Engineer: The target is an S-protein homolog from Vitis rotundifolia, possibly a single domain of it, and the binder is a nanobody.

Target: MSFLSGDTQAQQQGYREDGWLRDIFRPKFKILIDNRLRIPLAILCHSEDENSGNQVIQPGRSYSFQFRIYGFLILGPTVYCNMRWGPSSLEFTAYDGWRDRNEVGLHYSVNRNGIYINSNGQLSKFIEWV

Starting nanobody: EVQLVESGGGLVQPGGSLRLSCAASGRTVSDYPMAWFRQAPGQEREFVAGISHKFDARLYADSVRGRFTNSRDNSKNTLYLQMNSLRAEDTAVYYCAAGKGSDHAFSTHPEEYAYWGQGTLVTVSS

Here is the predicted structure of the unmutated complex.
């Protein structure tokens, strides 16, 4: 969430409009990814507007990717993530405006059995492999 | 019962491209995790690429990452494998496979798949 510490462009009559309403209507959404593997997890997440760059999440560590959504529209950005670990490579839709419309953030945990979603303290299957 | 029919195999030069198709009958491609396997002479079946029926997840073997793209068309009940930058070591019979049910994880292990096609031969030779 960005702070509206200054209304520099909106300071016209000293009492009227300000820019902070735009940030309220375009809130930030956070995807958190935990690496519960014993090997490094390489990840690249992107949308049309934002890109995480190549990230390597060491075992036991986490990475977060933040992007702006549309607070009133379900047509928000779609976020795709590419993950690589050992001999494996996975591509998936990490955020979709319609699918995730009731979420305030998403938390993925990656372990030897798959990717799990942590929602309100409960883990649920997302993508499993054996 | 799900029946799978692969097509699109053939002879191609190194560096070339092929697109394999897997037409499904019975249940739709949207209901099962799906995968491509391949088997070269004298070798065991090897995982190539998988696609989840959920969340648009796609898993690739390291040997094909960046060269092969797995996709599906639910309206045609068809799974595709786009193979680019082909190499001699990609020569194999390619199989389409479907998982045991809608809640099963997709896997790199052939024994986790209940339905198999008859295969389509891909030969990469100069």
């Amino acid at each position: 969430m960005s702070f509206l510490s200054g209304d520099t462009q909106a300071q016209q009559q000293g009492y009227r409009e300000d820019g902070w309403l735009r940030d309220i209507f375009r809130p930030k959404f956070k995807i958190l990814i935990d690496n519960r593997l014993r090997i490094p997890l390489a990840i690249l997440c992107h949308s049309e507007d934002e890109n995480s760059g190549n990230q390597v999440i060491q075992p036991g560590r986490s990475y977060s990717f933040q992007f702006r959504i549309y607070g009133f529209l379900i047509l928000g950005p779609t976020v795709y993530c590419n993950m690589r670990w050992g001999p494996s490579s996975l591509e998936f839709t990490a955020y979709d405006g319609w699918r995730d419309r009731n979420e305030v953030g998403l938390h993925y945990s990656v372990n030897r059995n798959g990717i799990y979603i942590n929602s309100n303290g409960q883990l649920s299957k997302f993508i499993e492999w054996v | 019962e799900v029946q799978l029919v692969e097509s699109g195999g053939g002879l191609v030069q190194p560096g070339g491209s092929l697109r394999l198709s897997c037409a499904a009958s019975g249940r739709t491609v949207s209901d099962y995790p799906m995968a491509w396997f391949r088997q070269a002479p004298g070798q065991e079946r090897e995982f190539v690429a998988g696609i989840s029926h959920k969340f648009d997840a796609r898993l690739y073997a390291d040997s094909v990452r960046g060269r092969f793209t797995n996709s599906r068309d639910n309206s045609k009940n068809t799974l595709y494998l786009q193979m680019n930058s082909l190499r001699a070591e990609d020569t194999a019979v390619y199989y389409c496979a479907a998982g045991k049910g809608s809640d099963h994880a997709f896997s790199t292990h052939p024994e986790e798949y209940a339905y198999w096609g008859q295969g389509t031969l891909v030969t990469v030779s100069s």

How does it sit?

Analyst: Every structure and outcome here is computed, with no assay behind it. Numbering is sequential along each chain, with no antibody scheme. The nanobody's CDR2 and adjoining framework run along a target strand, with backbone hydrogen bonds from F55, R58, Y60 and D62 to target T93, E91, S89 and P87, respectively. CDR3 lies along the target's C-terminal stretch, I127 to V130.

Engineer: What does L59Y do? This CDR2 leucine rests against target L90.

Analyst: The variant ranks worse, and its placement on the target is uncertain. A large, polar-tipped ring may fit poorly where two leucines meet. The starting design remains the template, the design each variant is built on and compared with.

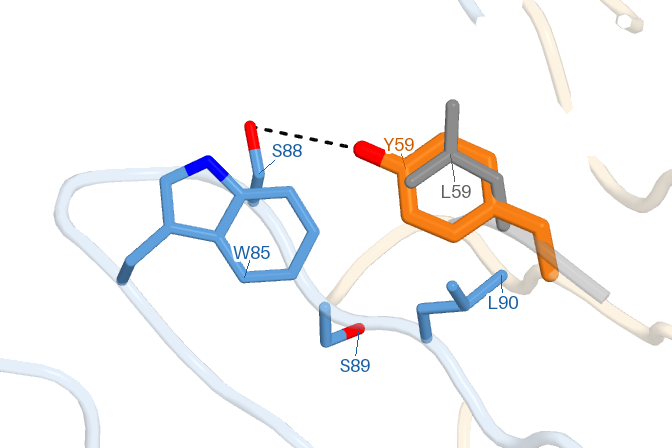
L59Y near target W85, S88, S89 and L90, with the old side chain gray, the new one orange and target residues blue. These views use one predicted model apiece and draw its polar contacts as dashes; a bond that most other predictions lack is treated as absent in the text.

Engineer: And H104Y, in CDR3? The histidine has no consistent contact with the target.

Analyst: It is predicted to be neutral, so the template stays. Tyrosine reaches target K125 and F126, and binder R65 gains a hydrogen bond to target P87, but binder Y60 and D62 lose their backbone bonds. Gains and losses may cancel.

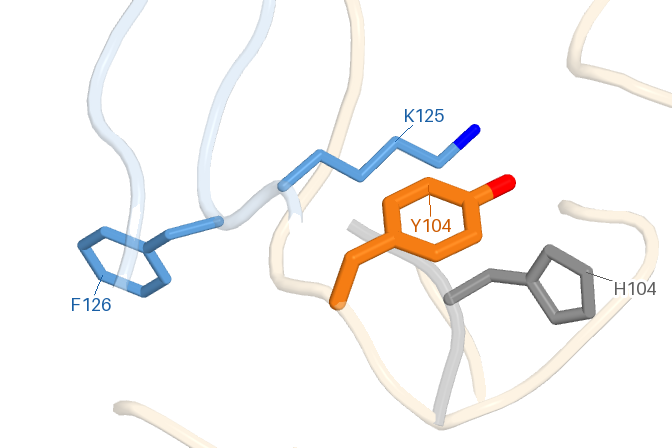
H104Y beside target K125 and F126, with the old binder laid onto the new pose.

Engineer: What about A57S, R58V and F106M together? A57 in CDR2 and F106 in CDR3 both touch target I127, while R58 and F106 make backbone bonds to target E91 and E128.

Analyst: This variant scores below the template and is dropped. There is no reliable pose, and no way to tell which change is responsible.

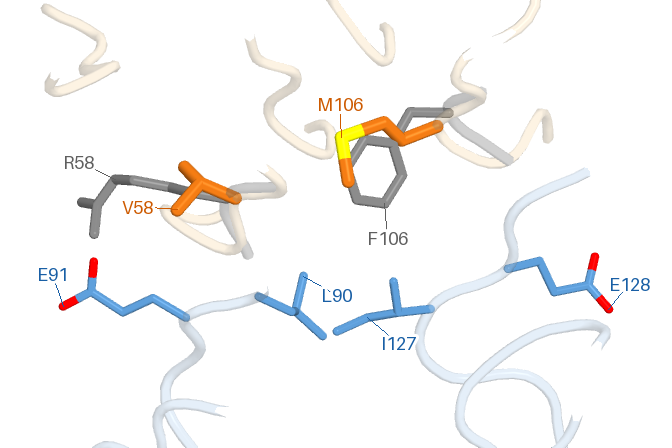
F106M and R58V near target L90, E91, I127 and E128, with the variant laid onto the earlier design's pose.

Engineer: Take D56E, L59P and F106Y. D56, in CDR2, only grazes target E91, F92 and T93; L59 meets target L90, and F106 meets target I127 and E128.

Analyst: The combination is predicted to diminish binding, and its position is unresolved. Proline lacks a backbone NH and could distort the stretch that pairs with the target, though the other changes may contribute.

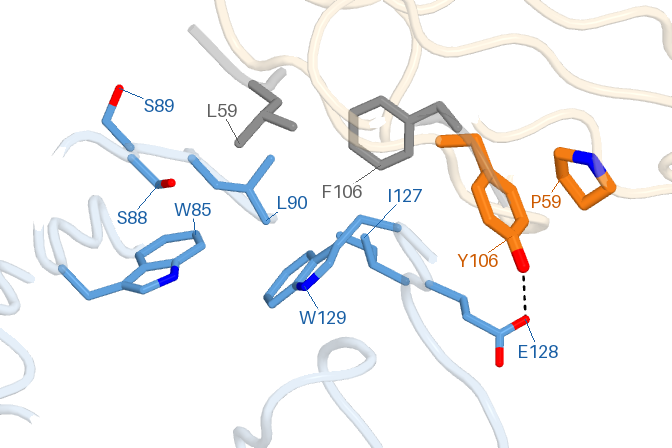
F106Y and L59P near target W85, S89, L90, I127 and E128.

Engineer: How does L59V alone fare, with a smaller side chain facing target L90?

Analyst: Worse than the template, with no dependable pose. Valine is hydrophobic too, so leucine's length and shape probably matter.

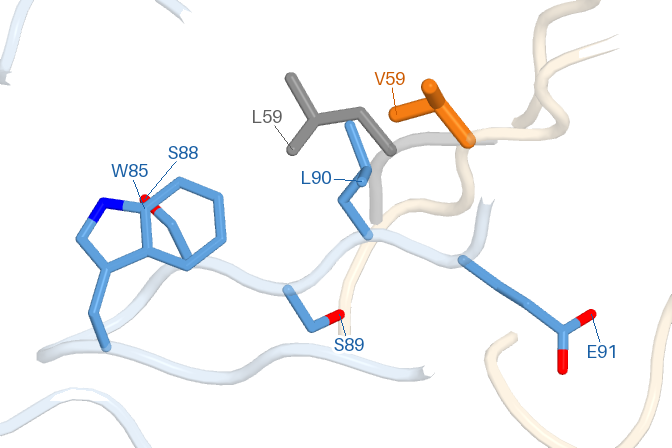
L59V beside target W85, S88, S89, L90 and E91.

Engineer: What of R58N? The arginine bonds to target E91 through its backbone.

Analyst: That change is predicted to be deleterious, and the complex is poorly defined. Asparagine could make the same backbone bond, so the cause may be its shorter reach, its lack of charge or its weaker taste for strands.

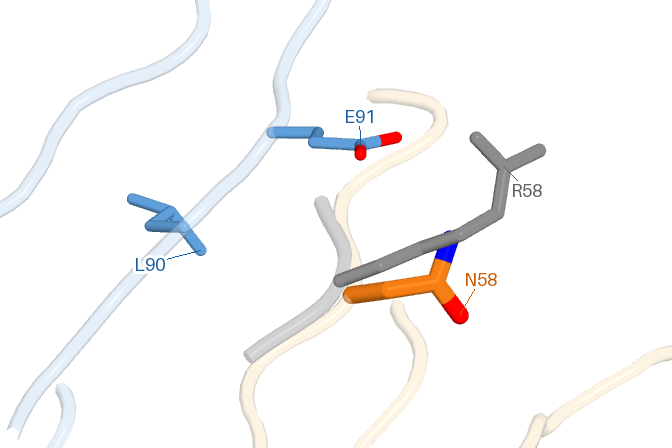
R58N beside target L90 and E91.

Engineer: And R58K, at that same position opposite target E91?

Analyst: It scores above the template and takes its place. Lysine itself only brushes target S89, L90 and E91, but binder F55 gains contact with target I117, and binder A57 and A105 with target F126. Lysine keeps a long, positive side chain and may let the loops settle better; its own contacts don't explain the gain.

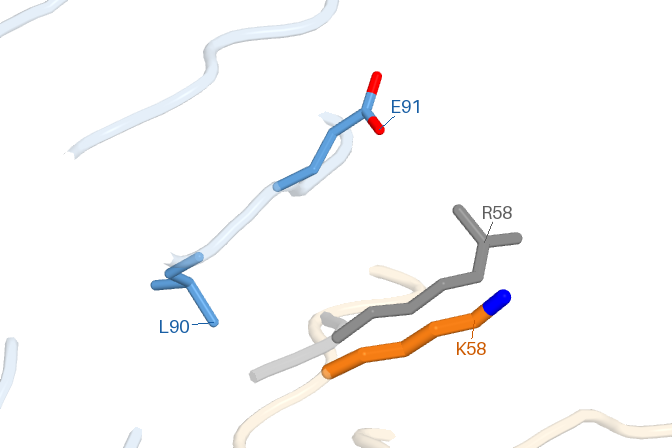
R58K beside target L90 and E91.

Engineer: With K58 in place, what do D56I, L59Q and F106P do? D56 and L59 now touch the target strand only lightly, and F106 still meets target I127 and bonds to E128.

Analyst: The variant ranks far worse, with no trustworthy pose. Proline could disrupt CDR3's backbone pairing, while the other changes swap charged for greasy and greasy for polar. Their effects can't be separated.

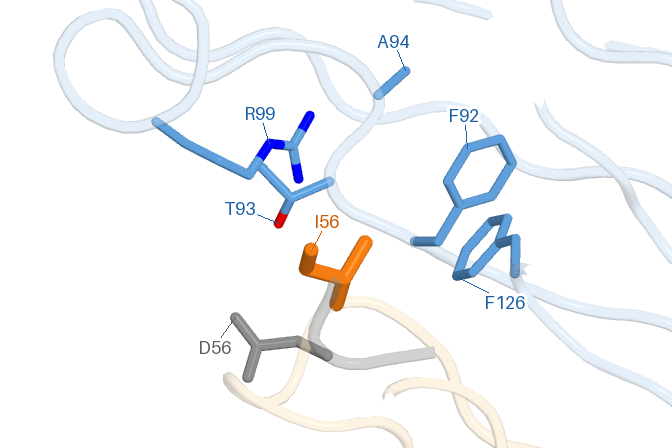
D56I near target F92, T93, A94, R99 and F126, with the variant laid onto the earlier design's pose.

Engineer: Consider D56L, L59F and T108V. D56 and L59 skim the strand, while T108 in CDR3 lies against target W129 and hydrogen bonds to the backbone of target V130.

Analyst: These are predicted to diminish binding sharply, and the nanobody's placement is unclear. Valine lacks threonine's hydroxyl, and phenylalanine may be too bulky at 59, but neither is isolated here.

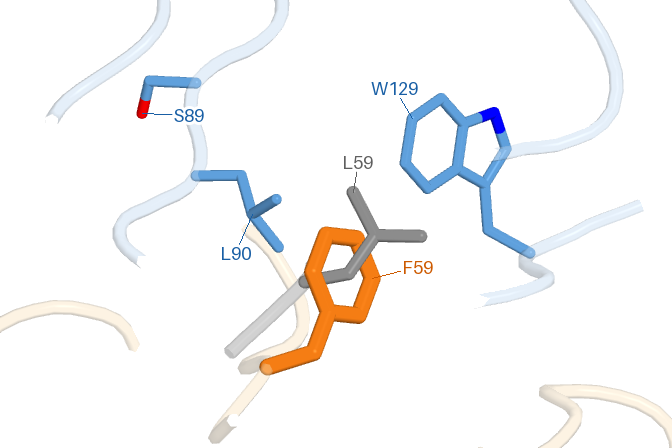
L59F near target S89, L90 and W129.

Engineer: What does H104Y do on this template, where the histidine grazes target K125?

Analyst: Here it scores below the template. Tyrosine presses against target K125, and binder A105 gains a backbone bond to target F126. The added contacts don't account for the decline.

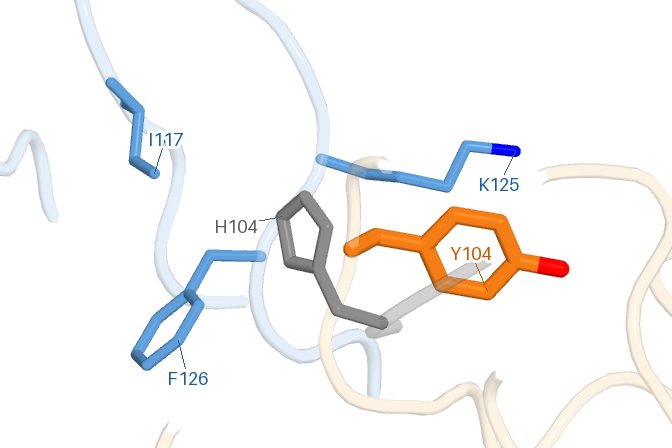
H104Y near target I117, K125 and F126.

Engineer: Suppose H104Y comes with K54P and F55S in CDR2. H104 brushes target K125, and K54 has no stable partner. F55 bonds to the backbone of target T93 and nestles against target R99, I117 and F126.

Analyst: That is predicted to be strongly deleterious, and no clear pose emerges. Serine probably leaves phenylalanine's space unfilled, though the proline and tyrosine may share the cost.

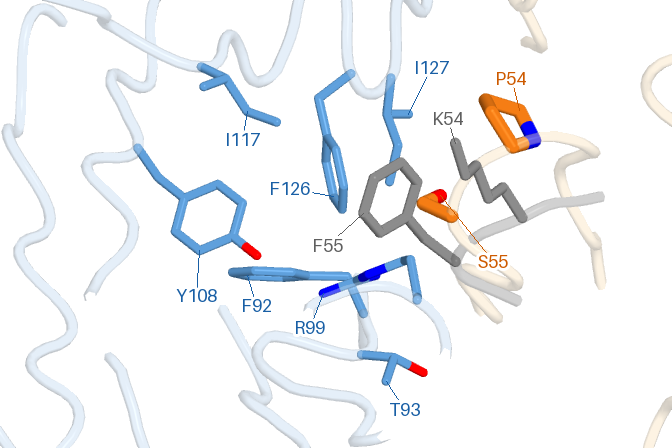
F55S and K54P near target T93, R99, Y108, I117 and F126.

Engineer: How about A105R? This CDR3 alanine sits against target F126.

Analyst: The variant falls far below the template, without a reliable pose. A long, positive side chain may be crowded there, or repelled by nearby target K125.

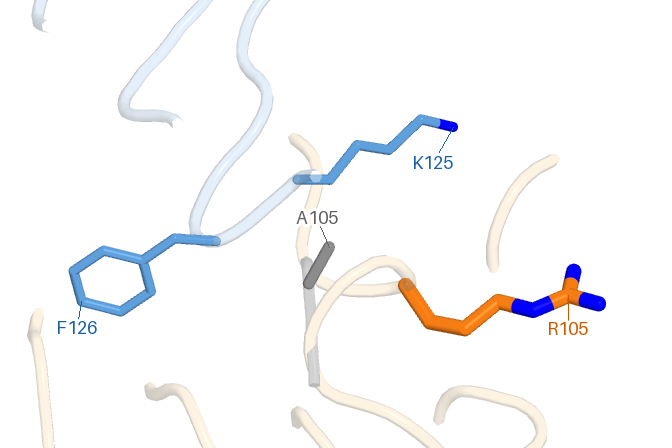
A105R near target K125 and F126, with the variant laid onto the earlier design's pose.

Engineer: What about S52G, F55R and F106L? S52 in CDR2 grazes target F126, F55 meets target T93, R99, I117 and F126, and F106 meets target I127 and E128.

Analyst: Together they are predicted to boost binding greatly, and this becomes the template. R55 keeps phenylalanine's contacts and adds a salt bridge to target D100 and a hydrogen bond to target Y108, despite the like charge of target R99 nearby. L106 keeps the old contacts, and G52 has no lasting ones. Binder K54 now touches target F126, and binder D56 hydrogen bonds to target T93.

Arginine plausibly suits a site with hydrophobic walls and an acidic residue within reach, but no variant separates it from the other changes.

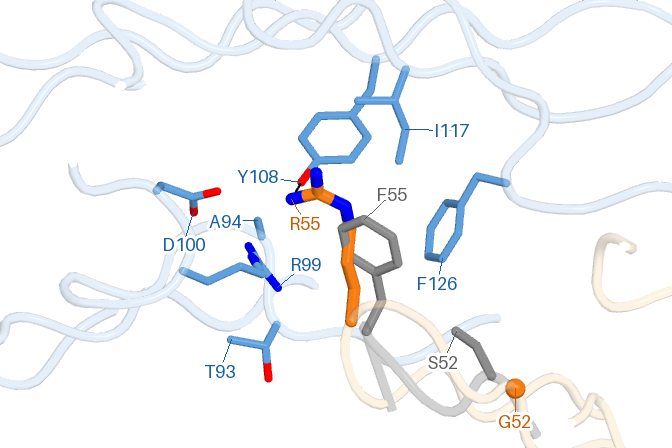
F55R and S52G near target T93, R99, D100, Y108, I117 and F126.

Engineer: And H104Y on this template, where the histidine makes no regular contact?

Analyst: It ranks about the same and isn't kept. Tyrosine finds no regular partner either, which probably explains why little changes.

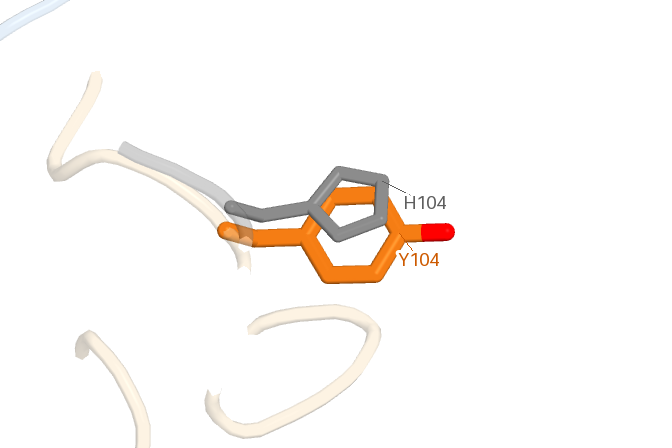
H104Y, with no target residue close enough to be drawn.

Engineer: What does K54P do alone, now that the lysine leans on target F126?

Analyst: The change is predicted to be deleterious. Proline only skims F126, so it likely gives up useful contact, and it may also constrain the loop beside binder R55.

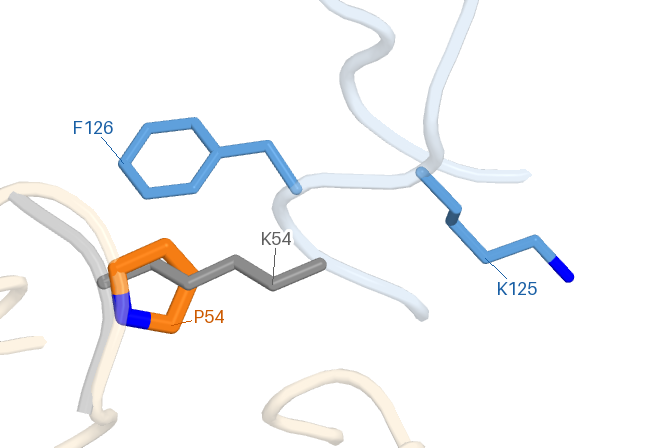
K54P near target K125 and F126.

Engineer: Take D56N, A105V and L106Y. D56 hydrogen bonds to target T93, A105 touches target K125 and I127, and L106 touches target I127 and bonds to E128.

Analyst: This variant ranks far worse, and its pose is uncertain. Enlarging neighboring CDR3 side chains could crowd target I127, although losing the charge at 56 may also matter.

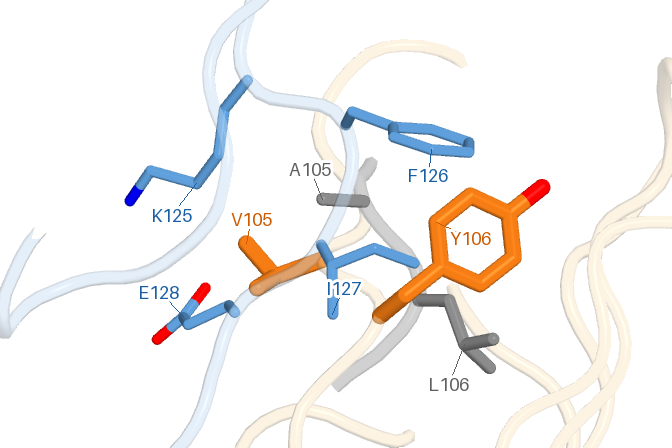
A105V and L106Y near target K125, F126, I127 and E128, with the variant laid onto the earlier design's pose.

Engineer: And D56N with S107E and T108A? D56 bonds to target T93. In CDR3, S107 rests on target E128, while T108 bonds to that residue's backbone and touches target W129.

Analyst: The set is predicted to diminish binding substantially. N56 keeps the bond to T93, but E107 only brushes W129 and A108 loses steady contact. Binder A105 and E112 also lose contacts, with target K125 and E128 respectively. This suggests CDR3 loosens, perhaps through repulsion between binder E107 and target E128, though no change is isolated.

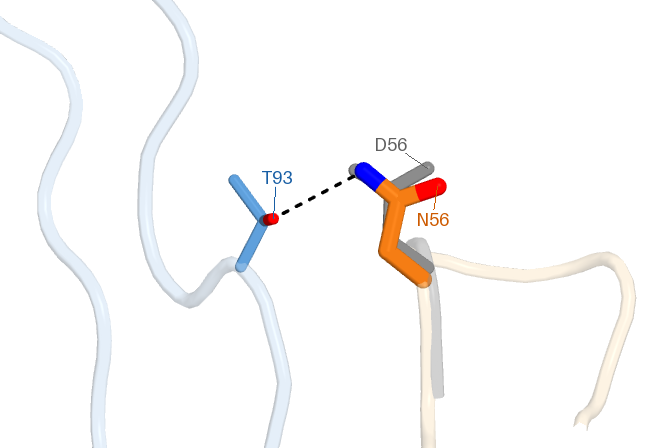
D56N beside target T93.

Engineer: How does L59V fare here, with the leucine against target W85 and L90?

Analyst: It scores below the template, which stays. Valine keeps L90 and reaches target I127, and binder Y60 gains a hydrogen bond to target S89. But the W85 contact goes, as does binder L106's contact with I127. Again, valine seems too short to replace leucine.

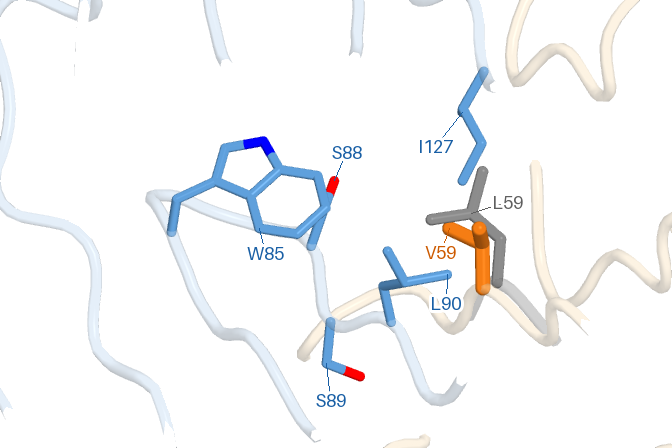
L59V near target W85, S88, S89, L90 and I127.

Engineer: Which design is best overall?

Analyst: The one carrying S52G, F55R, R58K and F106L. It ranks far better than the start, with a confidently predicted interface.

Final nanobody: EVQLVESGGGLVQPGGSLRLSCAASGRTVSDYPMAWFRQAPGQEREFVAGIGHKRDAKLYADSVRGRFTNSRDNSKNTLYLQMNSLRAEDTAVYYCAAGKGSDHALSTHPEEYAYWGQGTLVTVSS

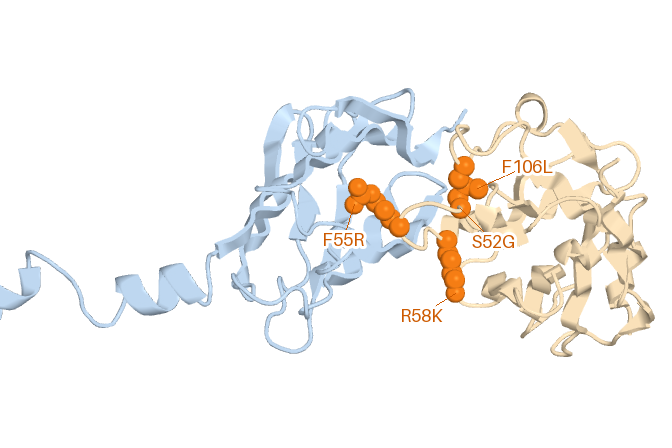
The whole final complex, with the target pale blue, the binder pale orange and side chains that differ from the start as orange spheres.

Engineer: So what does this target want from a binder?

Analyst: The predictions favor backbone pairing along two stretches: binder 55, 58, 60 and 62 against target T93 to P87, and binder 106 and 108 against target E128.

In and around CDR2, they favor lysine at 58 and leucine at 59, facing target W85 and L90. Lysine at 54 suits target F126, and aspartate at 56 bonds to T93. At 55 they point to a long side chain lying against target I117 and F126, with arginine also reaching D100 and Y108, though its support comes from a combined change.

In CDR3, the favored design has a small alanine at 105, a hydrophobic leucine at 106 against target I127, and serine and threonine at 107 and 108 along E128 and W129. Tyrosine at 104 brings no predicted benefit.

The predictions argue against proline at 54, asparagine at 58, valine or tyrosine at 59, and arginine at 105. Less certainly, from combined changes, they disfavor serine at 55, proline in the paired stretches and an acidic residue at 107.